# Nanobody mutants against a Micrococcales NIPSNAP family protein

Target, a NIPSNAP family protein from Micrococcales: MTFELRTYRSTPGRIDSLLARFRDHTDAIFATHGMVSLGYWVSDSDADTLIYVLRHDGDPALNWAAFQADPAWQAAKATSIEGGEIVADIQSIMMSPTDFSRAM

Starting nanobody, numbered sequentially along the chain: QVQLVESGGGLVQAGGSLRLSCAASERTGLIDFMGWFRQAPGKEREFVAAIRWFSGRTDYADSVKGRFTISRDNNKNTISLQMNSLKPEDTAVYYCAAADGYSTLSNPAYYVHWGQGTQVTVSS

Modelled complex:
Amino acid sequence: MTFELRTYRSTPGRIDSLLARFRDHTDAIFATHGMVSLGYWVSDSDADTLIYVLRHDGDPALNWAAFQADPAWQAAKATSIEGGEIVADIQSIMMSPTDFSRAM
Amino acid sequence: QVQLVESGGGLVQAGGSLRLSCAASERTGLIDFMGWFRQAPGKEREFVAAIRWFSGRTDYADSVKGRFTISRDNNKNTISLQMNSLKPEDTAVYYCAAADGYSTLSNPAYYVHWGQGTQVTVSS
């Protein structure tokens, strides 16, 4: 079981559009590909930064490949960027749990 | 469906330069990342360089830093790899690759679209 920390910077002024894509589409599509979100946060110091953690059931590379190929995701992404790109940057860190983590 | 077509490979003397190009067929904005990988005979495919399509942020393998430069042309859906100070160990088939929705640029398993490759041969 592998964990992934995801940091998205929205394009300026587009954080609400990014959040809406996750709320309305992305989170549910993740779940169909063995990618379970553990939480979504917006940074208090940078309102254009969305941070979330995924748990991967299975191989993360295979999960991401299947997610990217999913027509539901492709349609949701295409719709979300009709008024221009909403994501300026994405960073990812793969993580292993420690034995002292608390439930969130 | 995204198709990637590489060009610009060839034979060059050590110390020389080549510029590779890769054109993407898809114009919908579904590609977030494009990059270059290479594979020498008998070796595994290795990361060379990548660029985030929108932001222009780049990443390079340590073995090519300072010698290679990846760039993009947003209007033509094209990336290029300028390869300077070439060495015989740069000899490989160079592959263009693309993906969306993730940020681990150096791992080839995250790329879902691949070109057919272009041969680069560096003679001593």

All structures here are predicted, and the binding outcomes are computed from their interfaces rather than measured.

## Mutant 1: R52→K

Consequence of R52→K: essentially preserved binding, as predicted against the starting nanobody, which serves as the reference. The mutation exchanges one long, positive side chain for another in CDR2. Neither version can be placed reliably on the target, so contacts offer no explanation. The reference stands.

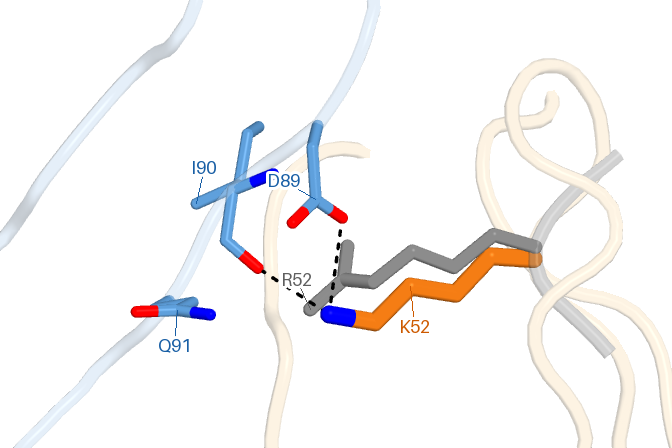
Binder mutation R52→K near target D89, I90 and Q91, with the old side chain in gray, the new one in orange and target residues in blue. Dashes in these pictures mark polar contacts in a single prediction; some don't hold up in repeat predictions, and the text doesn't count them.

## Mutant 2: G101→V

Scoring G101→V suggests better binding to the target. With glycine at this CDR3 position the binding mode is uncertain, whereas valine nestles against target W64, F67, Q68 and W73. A branched hydrophobic side chain plausibly anchors the loop on this largely aromatic patch, which glycine has no means of filling. This mutant becomes the reference.

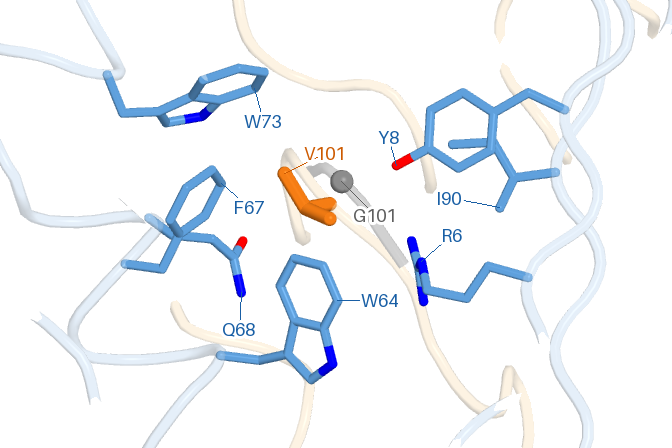
Binder mutation G101→V with target W64, F67, Q68 and W73.

## Mutant 3: D32→Y

With D32→Y, the predicted hold of the binder on the target loosens. In CDR1, D32 forms a salt bridge with target K77, although it also lies near the like charge of target E85. The tyrosine mutant has no reliable placement, suggesting that the lost bridge or the added bulk outweighs any relief from repulsion. D32 is retained.

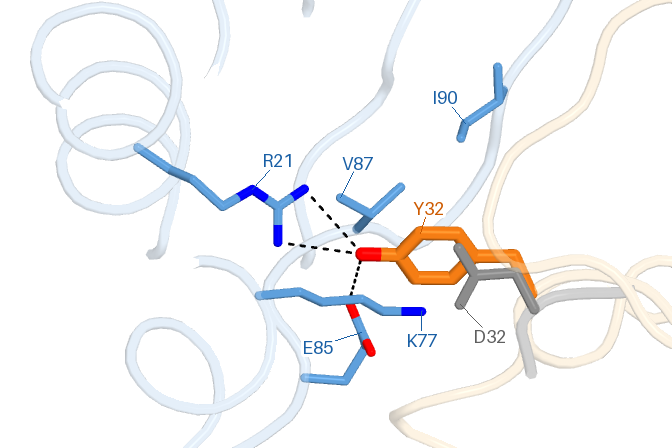
Binder mutation D32→Y with target K77, E85 and V87.

## Mutant 4: F54→Y/S103→H

Consequence of F54→Y/S103→H: about the same predicted binding. In CDR2, tyrosine keeps the phenylalanine's contact with target E85 and adds A88. In CDR3, serine hydrogen-bonds to target E4 and S92; histidine keeps only the E4 bond but rests against E4, W64 and M94. Gains and losses may cancel, though the two mutations cannot be judged separately. Neither is kept.

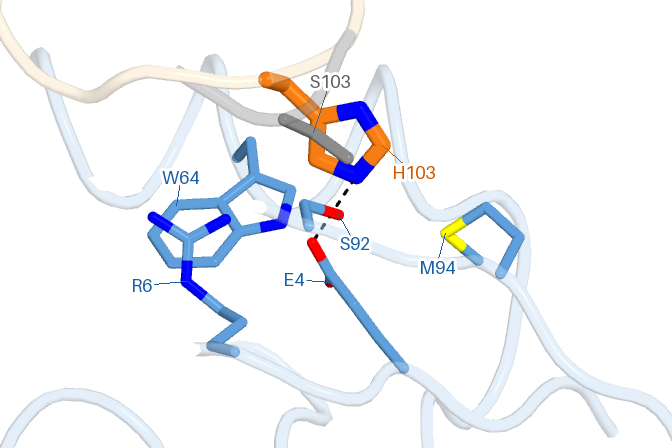
Binder mutation S103→H with target E4, W64, S92 and M94.

## Mutant 5: G29→F

Scoring G29→F suggests essentially unchanged binding to the target. Glycine in CDR1 only grazes target I81, while the phenylalanine ring lies against A78 and I81. These nonpolar helix residues suit a ring chemically, but the extra contact brings no clear benefit here. The reference stands.

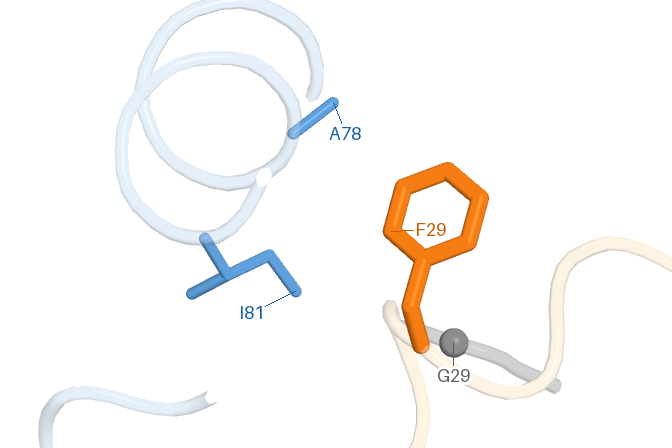
Binder mutation G29→F with target A78 and I81.

## Mutant 6: S103→R

With S103→R, the predicted hold on the target loosens sharply. The serine hydrogen bonds to target E4 and S92 give way to a complex with no dependable geometry. Arginine might pair with E4, but it may be too long for this site or be repelled by nearby target R6. The shorter, mostly neutral histidine was accommodated in mutant 4. S103 is retained.

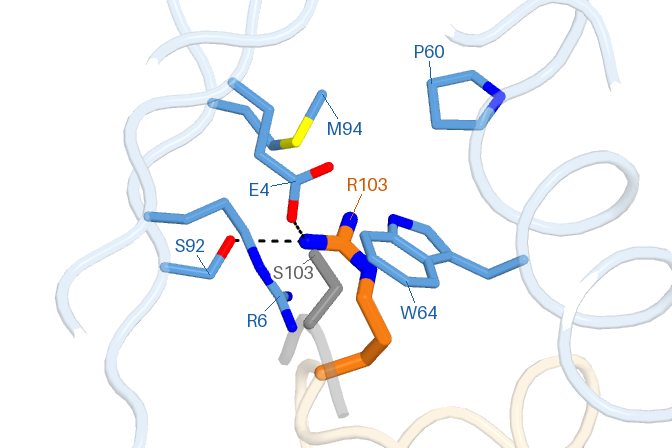
Binder mutation S103→R with target E4, R6, W64 and S92.

## Mutant 7: A99→Y

Consequence of A99→Y: weakened predicted binding. Alanine in CDR3 makes only glancing contact with target Q68, and with tyrosine the nanobody no longer docks convincingly. The ring may crowd the target helix or disturb the CDR3 conformation, so a sparse contact need not mean spare room. A99 is retained.

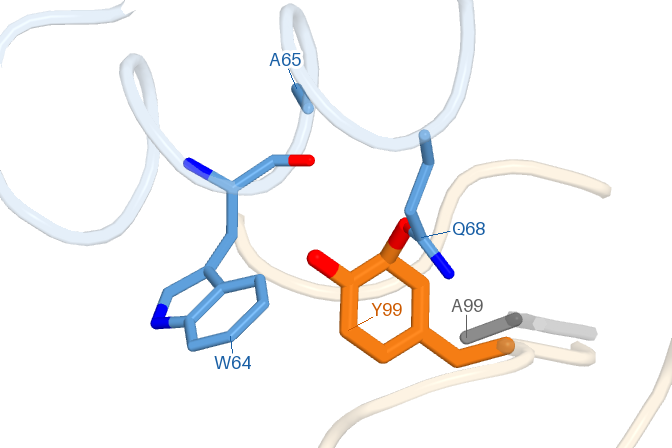
Binder mutation A99→Y with target W64, A65 and Q68.

## Mutant 8: R57→K/V101→Y

Scoring R57→K/V101→Y suggests little change in binding. In CDR2, lysine loses the arginine's salt bridge with target D89 and sits near the positive target R9. Tyrosine at 101 keeps target W64 and Q68, adding a backbone hydrogen bond with Q68, but gives up F67 and W73. A backbone hydrogen bond with target K77 also appears at binder G29 as one disappears at binder D100. These shifts may offset one another, and neither mutation is kept.

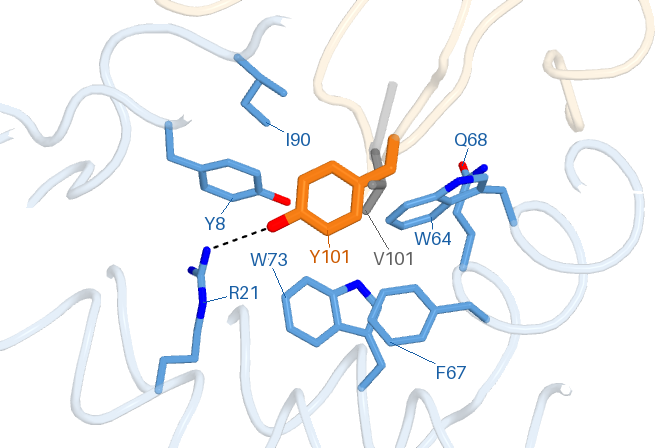
Binder mutation V101→Y with target W64, F67, Q68 and W73.

## Mutant 9: R52→M

With R52→M, the predicted hold on the target tightens. Arginine only skims target residues V87 to I90, whereas methionine settles against D89 and I90. Binder S55 now contacts D89 and forms a main-chain hydrogen bond with the backbone of target A88, and binder R57 bonds to the I90 backbone. A flexible, uncharged side chain seems to let CDR2 seat more closely on this strand. This mutant becomes the reference.

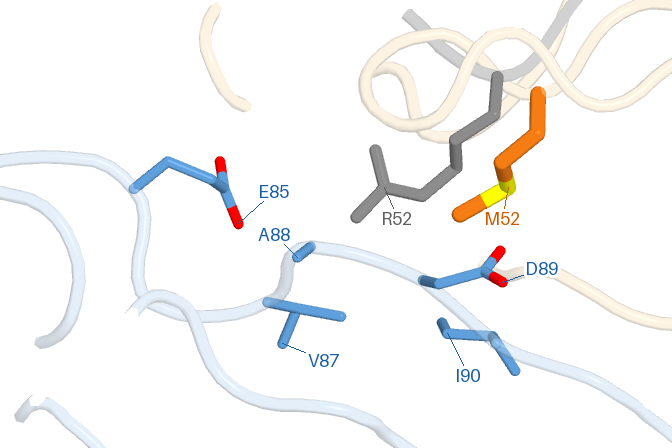
Binder mutation R52→M with target V87, A88, D89 and I90.

## Mutant 10: R57→L

Consequence of R57→L: weakened predicted binding. Leucine can form neither the salt bridge with target D89 nor the hydrogen bond to the I90 backbone, and merely brushes D89. Binder S55 also loses its contacts with target A88 and D89, suggesting that arginine helps secure the surrounding loop. R57 is retained.

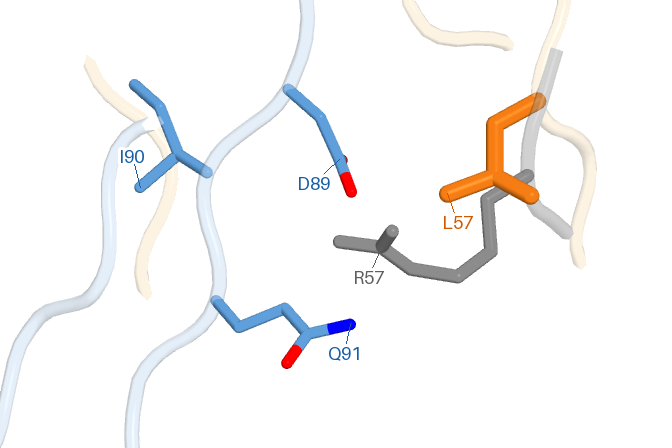
Binder mutation R57→L with target D89, I90 and Q91.

## Mutant 11: Y102→R

Scoring Y102→R suggests essentially unchanged binding. The CDR3 tyrosine lies along target I90, Q91 and S92. Arginine trades this packing for a hydrogen bond to the I90 backbone, while the backbone bond with target R6 persists.

Elsewhere, binder F33 reaches target I90 and binder D100 bonds to target W73, but binder L30 loses its backbone bond with target K77 and binder D32 nears the like-charged target E85. The exchanges appear to balance, and the reference stands.

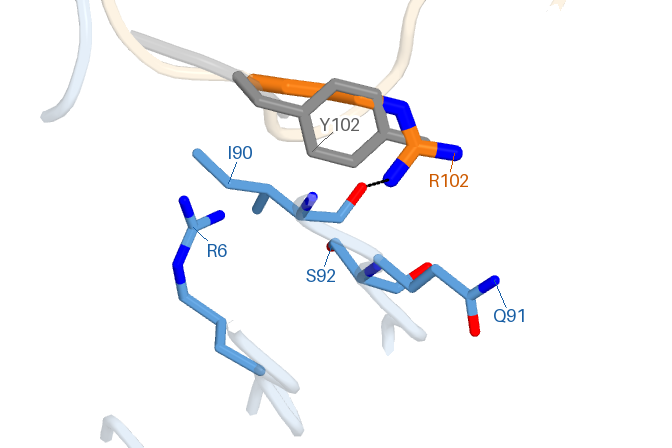
Binder mutation Y102→R with target R6, I90, Q91 and S92.

## Mutant 12: Y102→K

With Y102→K, the predicted hold on the target is about the same. Lysine makes no persistent contact, giving up both the ring's packing and the backbone bond with target R6, while binder F33 again meets target I90. The tyrosine therefore seems dispensable, or F33 compensates for it. The reference stands.

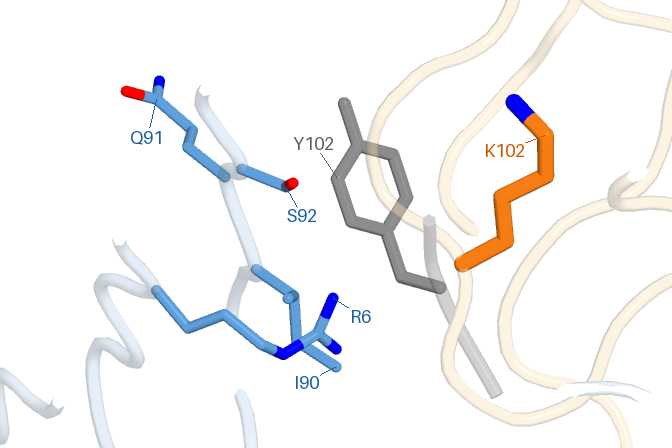
Binder mutation Y102→K with target R6, I90, Q91 and S92.

## Mutant 13: L30→A

Consequence of L30→A: largely preserved predicted binding. The CDR1 leucine leans on target K77 and shares a backbone hydrogen bond with it, whereas alanine keeps only faint contact. These interactions apparently contribute little in this background. The reference keeps L30.

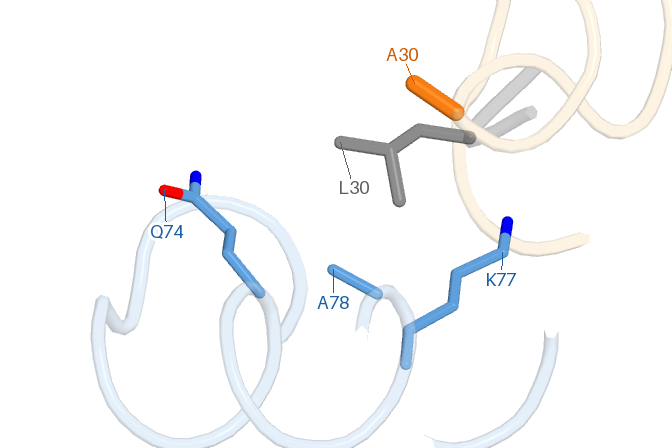
Binder mutation L30→A with target Q74, K77 and A78.

## Mutant 14: Y102→G

Scoring Y102→G suggests better binding to the target. Glycine gives up the ring's contacts with target I90, Q91 and S92 but keeps the backbone bond with R6. Binder L30 gains target A78 and binder F54 gains target T11, while binder M52 loses target I90 and binder D32 approaches target E85.

The loops may settle differently without the ring, although these mixed changes do not clearly explain the gain. This mutant becomes the reference.

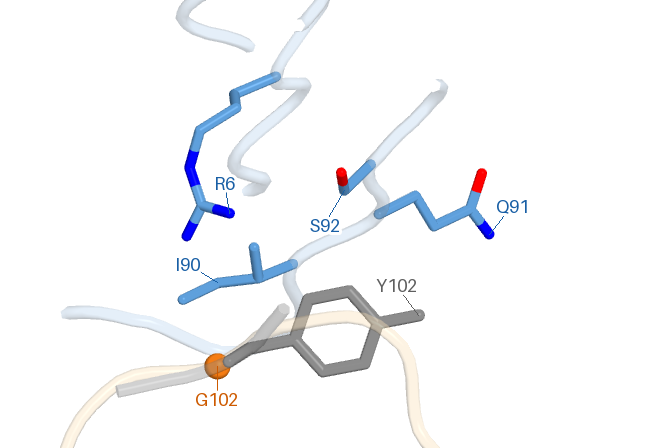
Binder mutation Y102→G with target R6, I90, Q91 and S92.

## Mutant 15: D100→L

With D100→L, the predicted hold on the target tightens. Both residues at this CDR3 position form backbone hydrogen bonds with target Q68 and K77 and sit against Q68 and W73; leucine also reaches Q74. The aspartate has no salt bridge to offset the cost of burying its charge, so a hydrophobic side chain probably suits the tryptophan surface better. This mutant becomes the reference.

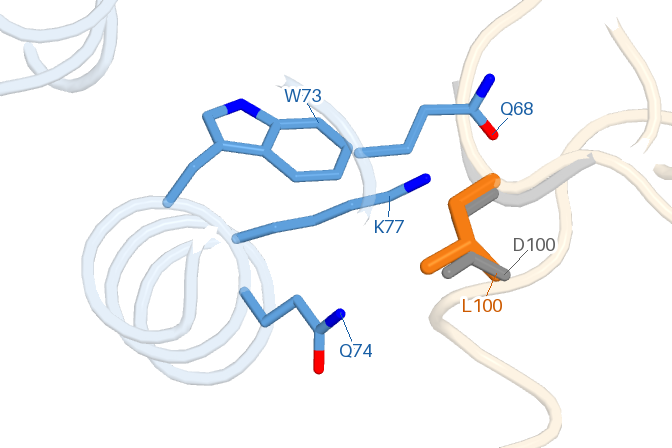
Binder mutation D100→L with target Q68, W73, Q74 and K77.

## Mutant 16: A109→G

Consequence of A109→G: essentially preserved predicted binding. Alanine in CDR3 grazes target A61, and glycine is in similarly light contact with A61 and A65. The methyl group seems to matter little at this margin of the interface. The reference stands.

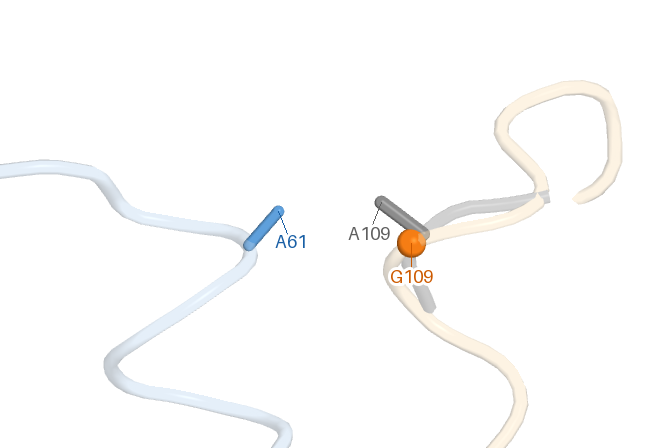
Binder mutation A109→G beside target A61.

## Mutant 17: G29→F/F54→V

Scoring G29→F/F54→V suggests better binding to the target. Phenylalanine at 29 replaces faint contacts with target K77, I81 and E85 by packing against A78 and I81. Valine at 54 keeps target E85 and A88 but lets go of T11. Binder L30 shifts from target A78 to Q74, and binder D32 is no longer close to target E85, which may ease repulsion.

G29→F alone made little difference in mutant 5, but that background differed and F54→V is never tested alone, so the credit belongs to the pair. Both mutations enter the reference.

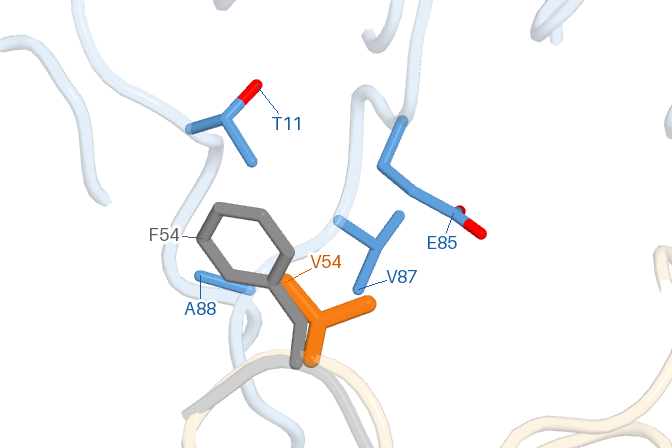
Binder mutation F54→V with target T11, E85, V87 and A88.

## Mutant 18: R57→D

With R57→D, the predicted hold on the target loosens sharply. Aspartate puts a negative charge beside target D89, removing the arginine's packing, salt bridge and bond to the I90 backbone. Binder S55 loses target D89, and binder R27 and L30 lose target Q74. Repulsion on top of lost attraction probably explains why the penalty exceeds that of leucine. R57 is retained.

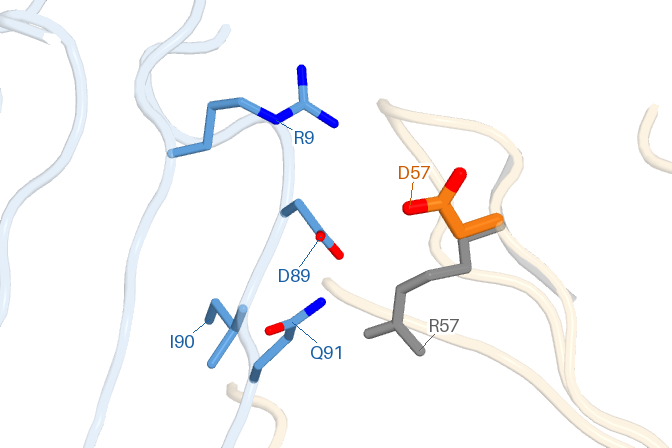
Binder mutation R57→D with target R9, D89 and I90.

## Mutant 19: G102→I

Consequence of G102→I: about the same predicted binding. The backbone bond with target R6 survives. Binder F33 gains target I90 and binder S103 bonds to target S92, while binder D32 again nears target E85. Since isoleucine does about as well as glycine, small size alone cannot account for the gain in mutant 14. The reference stands.

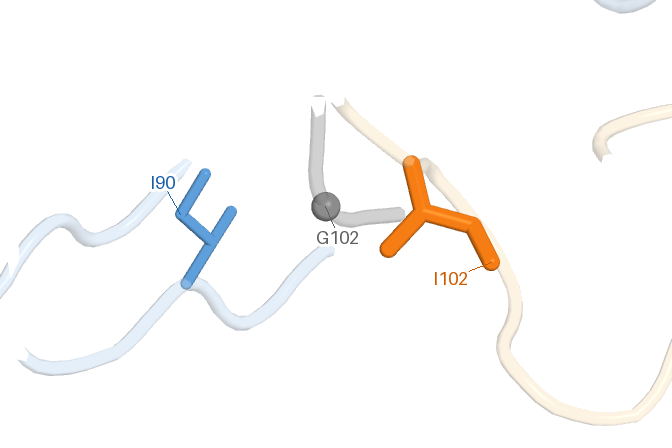
Binder mutation G102→I beside target I90.

## The best design and what the target favors

Mutant 17 is the best design overall, carrying G29→F/R52→M/F54→V/D100→L/G101→V/Y102→G. It is predicted to bind far better than the starting nanobody, with a confidently modelled interface.

Final sequence: QVQLVESGGGLVQAGGSLRLSCAASERTFLIDFMGWFRQAPGKEREFVAAIMWVSGRTDYADSVKGRFTISRDNNKNTISLQMNSLKPEDTAVYYCAAALVGSTLSNPAYYVHWGQGTQVTVSS

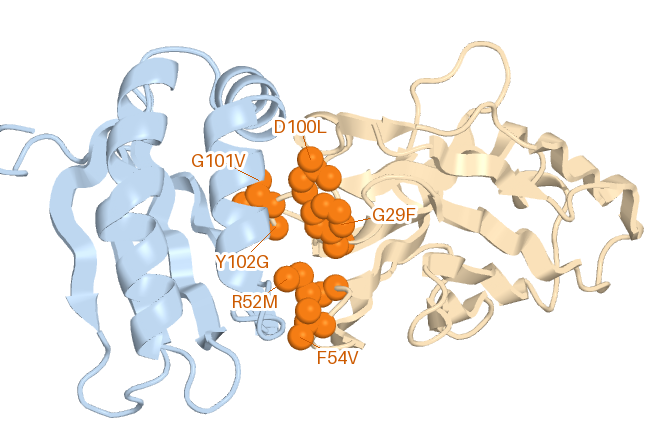
The whole final complex, with the target in pale blue, the binder in pale orange and side chains that differ from the start as orange spheres.

On the target's helical surface, the predictions favor aliphatic side chains at binder positions 100 and 101, which together cover target W64, Q68 and W73. Binder Y110 and V112 extend this contact to target A61 and A65, though neither is varied. In CDR1 they favor keeping D32 opposite target K77. Binder F29 covers target A78 and I81, with support only in combination with V54, and binder R27 bonds to target Q74.

Along the target strand from A88 to I90, the predictions favor uncharged methionine at binder position 52 and a positive charge at 57. Arginine there engages both target D89 and the I90 backbone, while lysine is tolerated in one double mutant. Binder S55 adds main-chain pairing with target A88. Position 102 generally reaches target R6 through a backbone bond and accepts varied side chains, with glycine and isoleucine doing about equally well.

The predictions argue against tyrosine at binder positions 32 and 99 and leucine at 57, and most strongly against arginine at 103 or an acidic residue at 57 facing target D89.